Target, the Arf-GAP domain of bovine Arf-GAP domain and FG repeat-containing protein 1: EKHLKMLRDMTGLPHNRKCFDCDQRGPTYVNMTVGSFVCTSCSGSLRGLNPPHRVKSISMTTFTQQEIEFLQKHGNEVCKQIWLGLFDDRSSAIPDFRDPQKVKEFLQEKYEKKRWYVPPEQAKV

Starting minibinder, 64 residues: GMSVFQVEDLVVERFEGDDRAIRQLLRLLRRNGIPKELPGDMSEKDQRIYIRLALEFLREYEAQ

This is the structural model for those sequences.
């Protein structure tokens, strides 16, 4: 109950109101591997990466204090600076998130190939 | 059949915004010895119980 309230409060912050991976509003999962808030569809796609990301439902699972603190220190704003730090809207195509294969390829570019990654030391975080 | 992950996704999507329904399901699972933990961390036996109870809950909820 207390941790659920803390998580819902975090999803109220501007950057956390939308799925980090597809921008759909109302995230329902967290990506514990990187510290982002994501929608149900993207959580399934993230579980399919190699290696799989650890995703947890906000409503159906429990969280440790350490996990809550990790999410508080990250969130979608910090994840944007790290995982999309080199991303340029004008030069990179955003996939049609209704196409599962295109979503998988985009997430592989982001997380497996680290195409836009900026190390946390260099990110403005 | 559906995997434990697919069943959790179904529950999360069906009951988004309905914390009372979620609490009822979590209570049912706990009474039947299924702890509140990640589906992938459950034993195969517990995953099968989770799947059965969650789908029964969804079916009964739809019948109301």
């Amino acid at each position: 109950e207390k941790h659920l309230k803390m998580l819902r409060d975090m999803t109220g912050l501007p950057h956390n109101r939308k799925c980090f991976d597809c921008d759909q509003r109302g995230p329902t999962y967290v990506n514990m591997t990187v510290g982002s808030f994501v929608c149900t569809s993207c959580s399934g796609s993230l579980r399919g990466l190699n290696p799989p990301h650890r995703v947890k439902s906000i409503s159906m699972t429990t969280f440790t204090q350490q996990e809550i603190e990790f999410l508080q220190k990250h969130g979608n704003e910090v994840c944007k600076q790290i995982w999309l730090g080199l991303f340029d809207d004008r030069s990179s195509a955003i996939p049609d998130f209704r196409d599962p294969q295109k979503v998988k390829e985009f997430l592989q570019e982001k997380y497996e190939k680290k195409r836009w990654y900026v190390p946390p030391e260099q990110a403005k975080v | 059949g559906m995997s434990v992950f697919q069943v959790e996704d179904l529950v999360v999507e069906r009951f988004e915004g309905d914390d009372r329904a979620i609490r009822q399901l979590l209570r049912l699972l706990r009474r039947n010895g299924i702890p509140k933990e990640l589906p992938g961390d459950m034993s195969e036996k517990d995953q099968r119980i989770y799947i059965r109870l969650a789908l029964e809950f969804l079916r009964e909820y739809e019948a109301q």

The site combined the target's strand residues Thr28 and Tyr29, helical Thr40 and Arg47, and a loop around Met60. The binder's first helix lay across all three parts. Its second helix met target Arg8, Ser59 and Met60, and the following loop reached target Lys56 and Met60 through Thr62. All structures and binding outcomes described here came from computational prediction, not measurement.

## Trial 1

Asp9His, in the binder's first helix, was predicted to improve binding. Aspartate had hydrogen-bonded to target Tyr29 and rested against Thr40. Histidine packed against both and hydrogen-bonded to target Ser43, so a polar ring may have suited this mix of aromatic and hydroxyl groups. The variant became the parent sequence, the best design so far and the basis for further mutations.

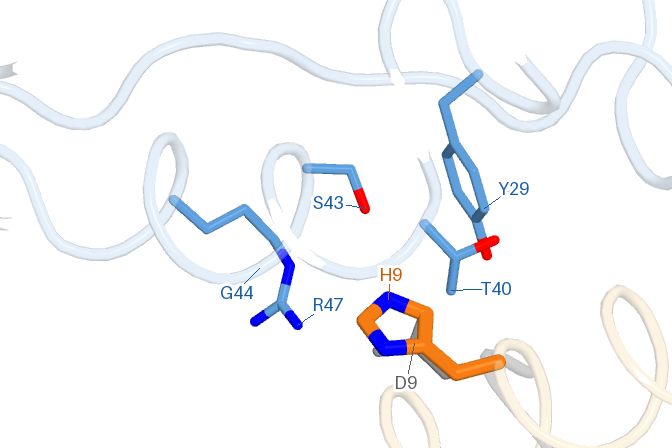
Asp9His, with the old side chain gray, the new one orange, and target Tyr29, Thr40, Ser43, Gly44 and Arg47 blue. These views use one predicted model apiece and draw its polar contacts as dashes; the discussion ignores those that don't recur across predictions.

## Trial 2

With Leu26Val/Lys36Tyr/Tyr50Ile, predicted affinity fell sharply. The original residues, in the second helix, the following loop and the third helix, had all touched target Met60. Changing them together may have dismantled its surroundings, but the variant could not be placed reliably on the target, so its contacts offered no explanation.

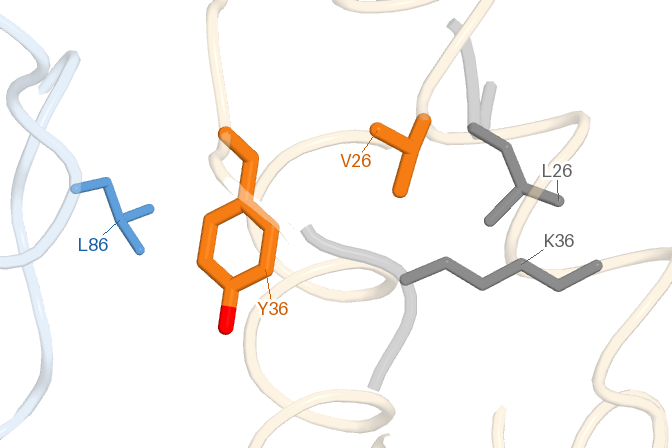
Lys36Tyr and Leu26Val, with the old binder overlaid on the new pose and target Leu86 drawn.

## Trial 3

His9Tyr/Leu29Phe/Leu38Gln left predicted affinity about the same, and the parent sequence was kept. Tyrosine preserved the packing against target Tyr29 and Thr40, trading the Ser43 hydrogen bond for contact with Gly44. Binder Phe29, like leucine, only grazed target Met60. In the binder's loop, Gln38 added a hydrogen bond to the target's Val55 backbone, without net benefit.

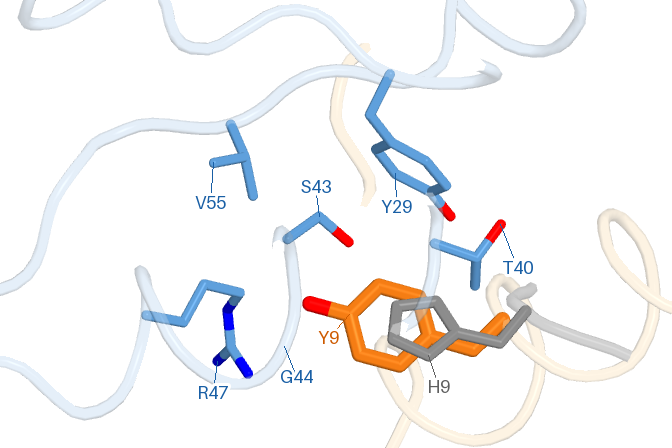
His9Tyr with target Tyr29, Thr40, Ser43 and Gly44.

## Trial 4

Predicted affinity rose with Glu16Lys/Leu26Lys/Glu37Phe, which became the parent sequence. Loop residue Lys16 kept the contact with target Thr28 and added a hydrogen bond to the Gly26 backbone. Binder Lys26 still packed against target Met60 while bonding to the Ser59 backbone, illustrating how lysine offers both a hydrocarbon stem and a donor tip.

Phe37 made only glancing contact. Binder Leu25 gained contact with target Met60, while binder Lys36 lost its packing on that loop. The new backbone bonds may have helped, but no mutation was isolated.

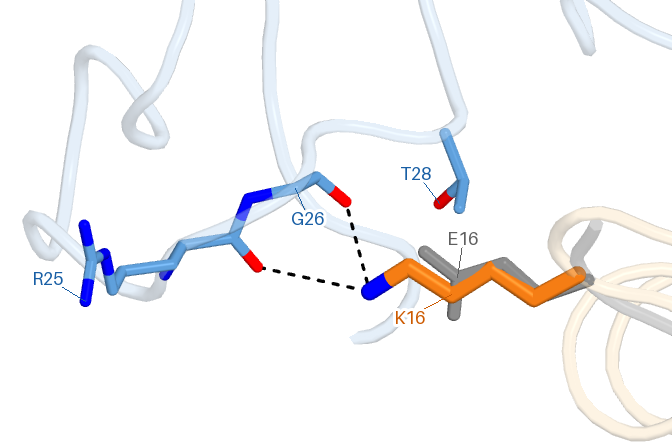
Glu16Lys beside target Arg25, Gly26 and Thr28.

## Trial 5

His9Asp/Ile22Phe/Gly40Asn made little difference to predicted affinity and was not retained. Asp9 gave up the bond to target Ser43 but bonded to Tyr29 and formed a salt bridge with Arg47. Binder Phe22 covered target Ser59 and Met60 as isoleucine had, and loop residue Asn40 hardly reached the target. Undoing the histidine mutation cost nothing overall, perhaps because the salt bridge or the accompanying mutations compensated.

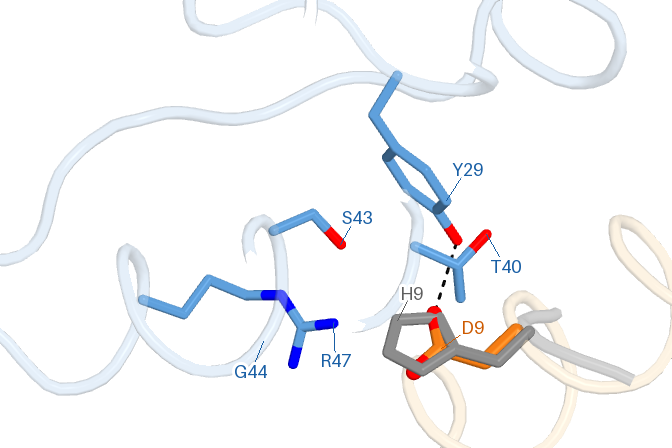
His9Asp near target Tyr29, Thr40, Ser43 and Arg47.

## Trial 6

Ile22Asn/Lys26Val/Leu29Val, all in the second helix, was predicted to impair binding severely. Polar Asn22 largely lost isoleucine's packing against target Ser59 and Met60. Val26 still touched the methionine, but its side chain could not bond to the target backbone, and Val29 lost an already marginal contact. Binder Val11 and Tyr50 also lost their packing on target Met60, suggesting that poorer burial of this nonpolar side chain contributed.

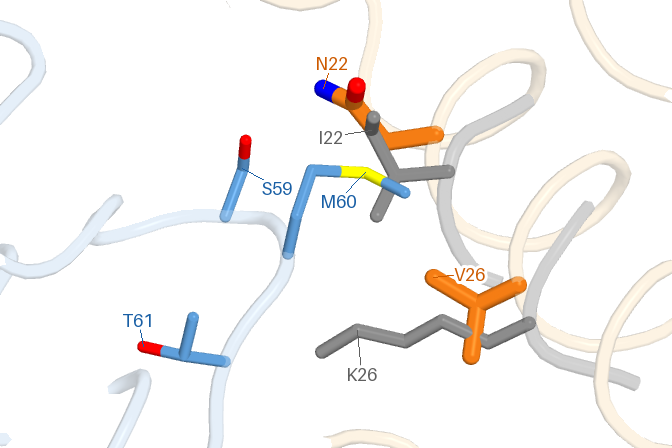
Lys26Val and Ile22Asn with target Ser59, Met60 and Thr61.

## Trial 7

Predicted affinity was essentially unchanged by Leu38Asp, so the parent sequence stood. This loop leucine had only brushed target Arg54, Val55, Lys56 and Thr61, and aspartate remained just within reach of Lys56 and Thr61. The acid formed no salt bridge despite the nearby positive charge, consistent with a peripheral position.

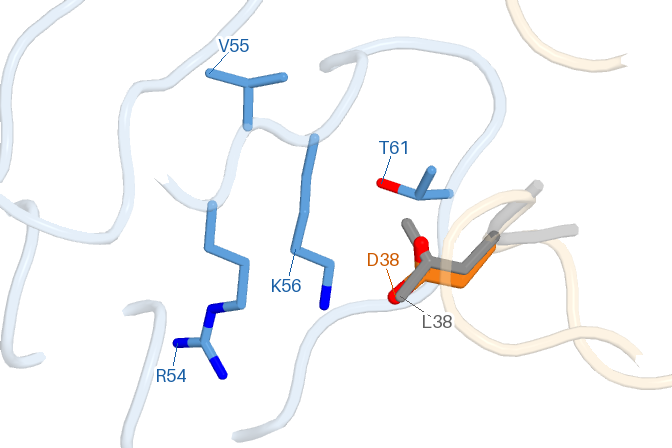
Leu38Asp near target Arg54, Val55, Lys56 and Thr61.

## Trial 8

His9Tyr/Phe37Thr/Leu38His was predicted to bind about as well as the parent sequence, which was kept. Tyr9 retained the ring packing and bonded to the target's Gly44 backbone in place of Ser43. Thr37 stayed marginal, while binder His38 settled against target Arg54 and Lys56 and bonded to the Val55 backbone. These added contacts did not translate into higher predicted affinity.

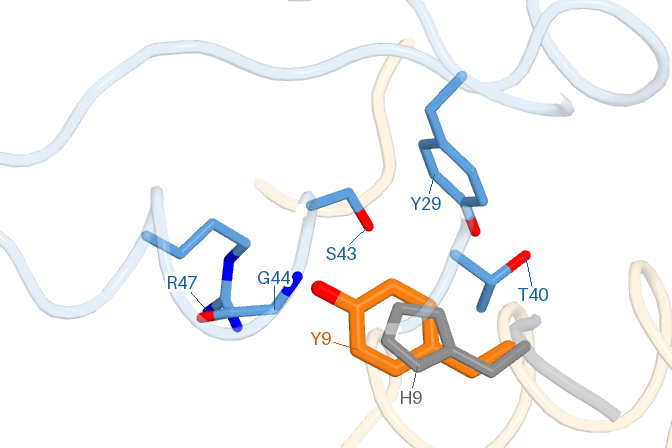
His9Tyr among target Tyr29, Thr40, Ser43, Gly44 and Arg47.

## Trial 9

Val12Thr/Lys16Thr/Lys26Leu gave much lower predicted affinity. In the parent sequence, first-helix Val12 had packed against target Thr28 and Tyr29, and both lysines had bonded to the target backbone. No dependable bound arrangement emerged for the variant. Placing a hydroxyl at a nonpolar contact while removing both amino groups may have been costly, but the effects could not be separated.

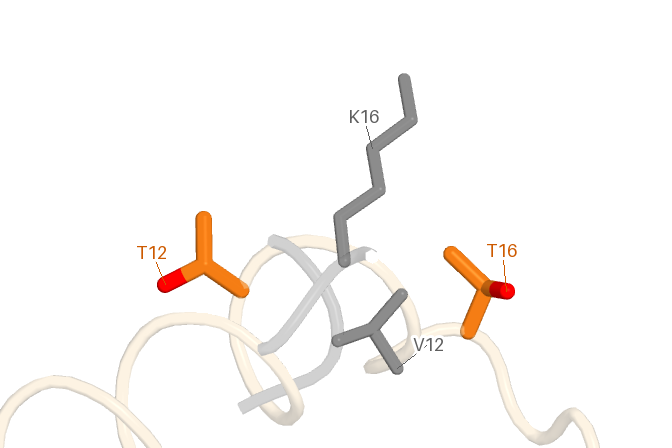
Val12Thr and Lys16Thr, with the old binder overlaid on the new pose and no target residue close enough to draw.

## Trial 10

Asp19Tyr/Ile22Phe/Tyr50Phe was predicted to improve binding and became the parent sequence. In the second helix, Tyr19 replaced a salt bridge to target Arg8 with packing, for which a ring and arginine's flat guanidinium group are well matched. Binder Phe22 kept the contacts with target Ser59 and Met60. Binder Phe50 eased away from that methionine as Phe37 closed against it. The added aromatic surface plausibly helped, although Phe22 had also appeared in the neutral combination of trial 5.

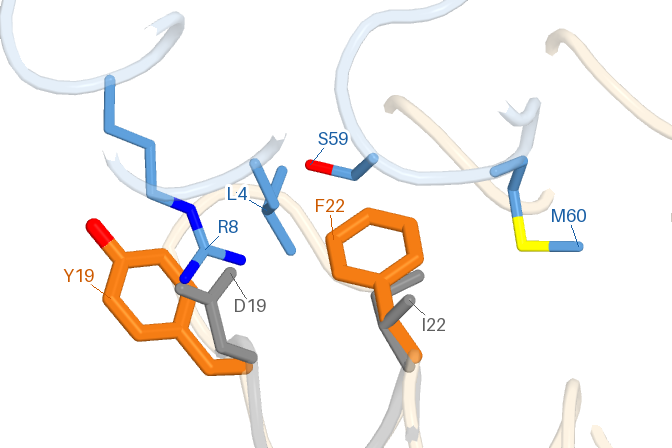
Ile22Phe and Asp19Tyr with target Leu4, Arg8, Ser59 and Met60.

## Trial 11

With Phe22His/Leu25Ile/Phe37Gln, predicted affinity fell. His22 gained a hydrogen bond to target Ser59 but no longer packed against Met60. Binder Gln37 also left the methionine, whereas Ile25 maintained contact. The new polar bond apparently did not repay the loss of two nonpolar rings around target Met60, though the branching change at binder position 25 may also have mattered.

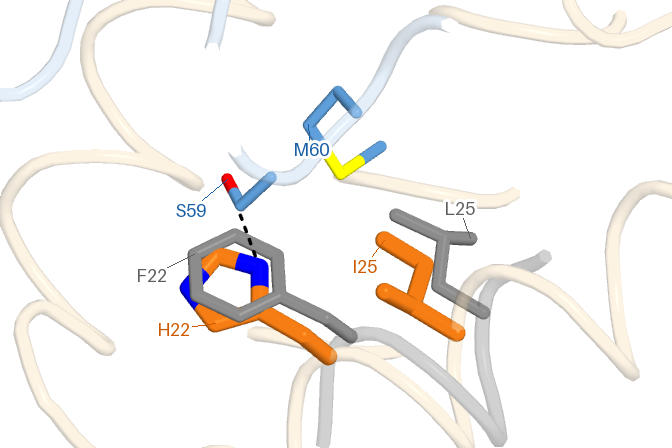
Phe22His and Leu25Ile beside target Ser59 and Met60.

## Trial 12

The loop mutations Lys16Arg/Phe37Ala/Leu38Asp were predicted to impair binding. Arg16 preserved the bond to the target's Gly26 backbone but lost lysine's packing on Gly26 and Thr28. Binder Ala37 no longer reached target Met60. Asp38 formed a salt bridge with target Arg47, which seemingly could not offset the lost packing.

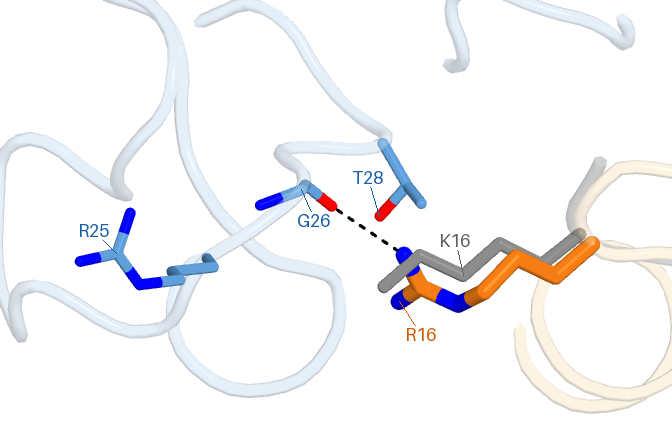
Lys16Arg near target Arg25, Gly26 and Thr28.

## Trial 13

Ala63Glu left predicted affinity about level and was not carried forward. Neither side chain, at the end of the third helix, made lasting contact with the target. The bond between binder His9 and target Ser43 disappeared in this model, suggesting that it was not essential.

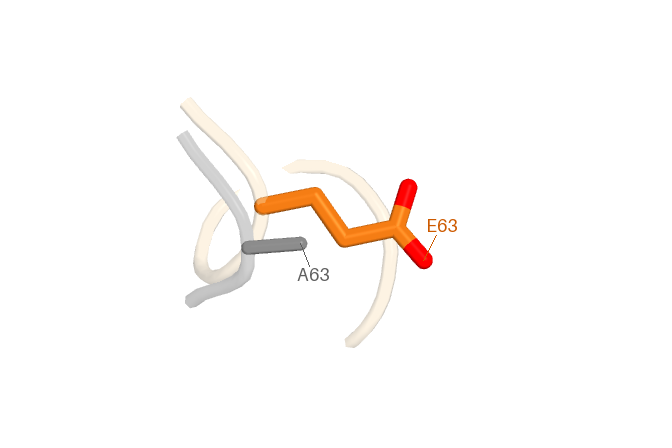
Ala63Glu, with no target residue near enough to draw.

## Trial 14

Lys16Gly had no appreciable effect on predicted affinity, and lysine was retained. Glycine lost both the hydrogen bond to target Gly26 and the packing against Gly26 and Thr28. Those contacts therefore looked dispensable here, unless glycine's backbone freedom compensated in the loop. This cautioned against crediting Lys16 alone for trial 4.

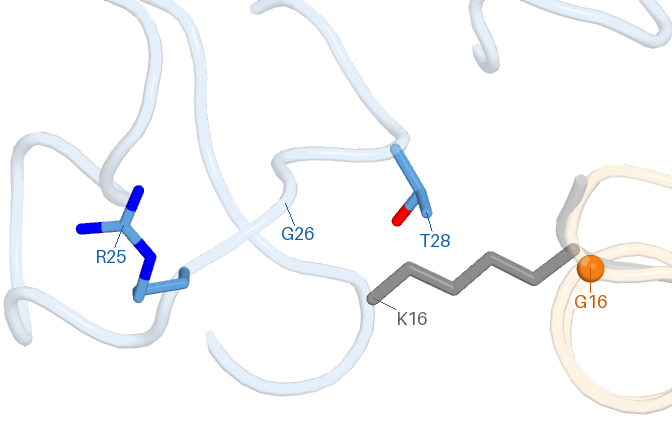
Lys16Gly with target Arg25, Gly26 and Thr28.

## Trial 15

Predicted affinity was lower with His9Pro. Proline scarcely reached target Tyr29 and Thr40 and could not bond to Ser43. It also lacks the backbone amide hydrogen used within a helix, so it may have distorted the first helix. Farther away, binder Tyr19 lost its packing against target Arg8.

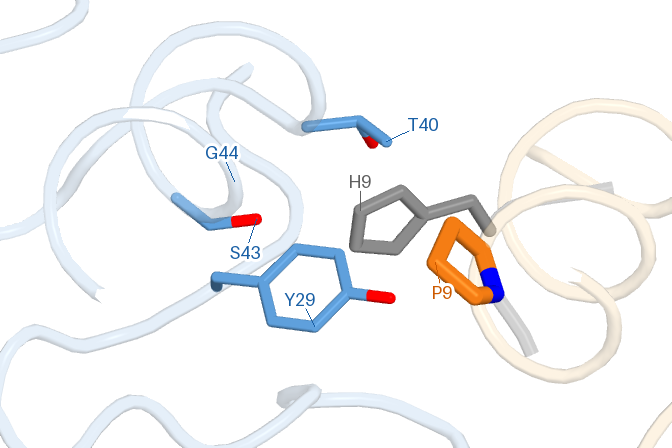
His9Pro beside target Tyr29, Thr40, Ser43 and Gly44.

## Trial 16

With His9Asp/Phe37Tyr/Leu38Asp, predicted affinity held steady and the parent sequence remained. Asp9 again exchanged histidine's Ser43 bond for bonds to target Tyr29 and Arg47, and the previously marginal position 38 formed a salt bridge with target Lys56. Binder Tyr37 kept a ring against target Met60, adding contact with Thr61 and a backbone-to-backbone bond with Thr62. Exposed polar pairs compete with water, which may explain the lack of a net gain.

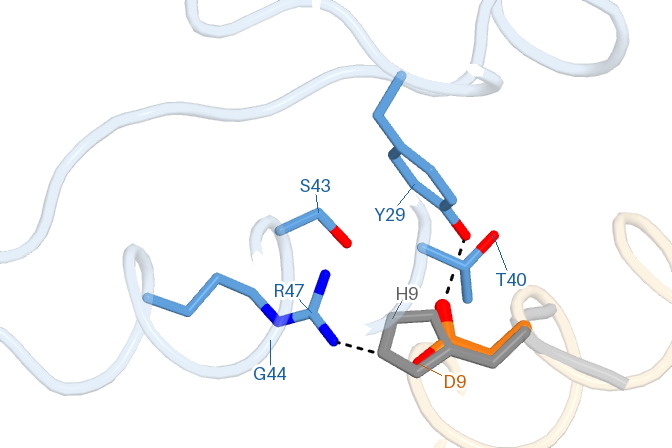
His9Asp with target Tyr29, Thr40, Ser43 and Arg47.

## Trial 17

Leu25Ala was predicted to impair binding greatly. This second-helix leucine had packed against target Met60, whereas alanine made no persistent target contact. Binder Glu8, His9 and Lys16 also lost hydrogen bonds to target Ser57, Ser43 and Gly26, respectively. Such widespread effects from one mutation suggested that leucine both covered the methionine and helped hold the binder in position.

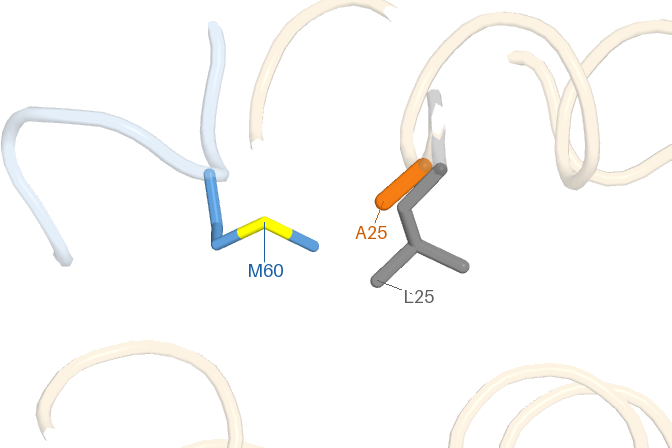
Leu25Ala beside target Met60.

## The final design and the target's preferences

The best design came from trial 10 and carried Asp9His/Glu16Lys/Asp19Tyr/Ile22Phe/Leu26Lys/Glu37Phe/Tyr50Phe. Its predicted affinity was far higher than that of the start, and its interface was modelled with confidence.

Final sequence: GMSVFQVEHLVVERFKGDYRAFRQLKRLLRRNGIPKFLPGDMSEKDQRIFIRLALEFLREYEAQ

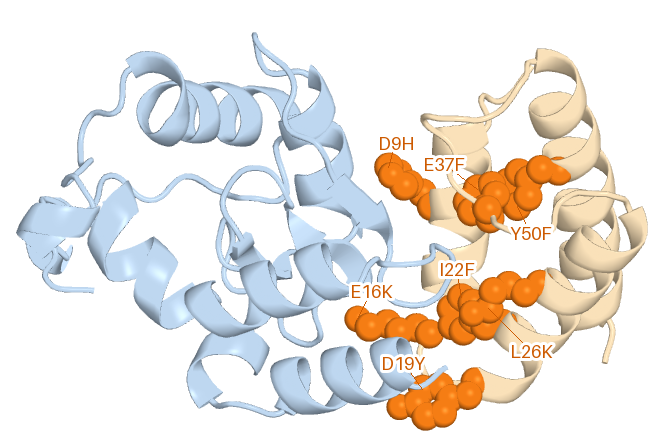
The final complex, with the target pale blue, the binder pale orange and side chains that differ from the start as orange spheres.

Above all, the predictions favored nonpolar cover for target Met60, supplied by binder Val11, Phe22, Leu25, Phe37 and the stem of Lys26, which also bonded to the target's Ser59 backbone. The case for a large aliphatic residue at position 25 was the most direct. The preferences for a hydrophobic residue at 22, lysine at 26 and, in the final background, an aromatic ring at 37 rested on combined mutations.

Around target Tyr29 and Thr40, the favored binder offered nonpolar Val12, hydrogen-bonding Glu8 and Glu13, and histidine at position 9, where tyrosine and aspartate were tolerated in combinations. Binder Phe5 and Tyr19 laid aromatic side chains against target Arg47 and Arg8, while binder positions 16, 38 and 63 each accepted a very different residue.

The predictions argued against proline at binder position 9, against shortening Leu25, and against trading the packing around target Met60 for small or polar side chains. Extra hydrogen bonds and salt bridges at the rim did not reliably raise predicted affinity.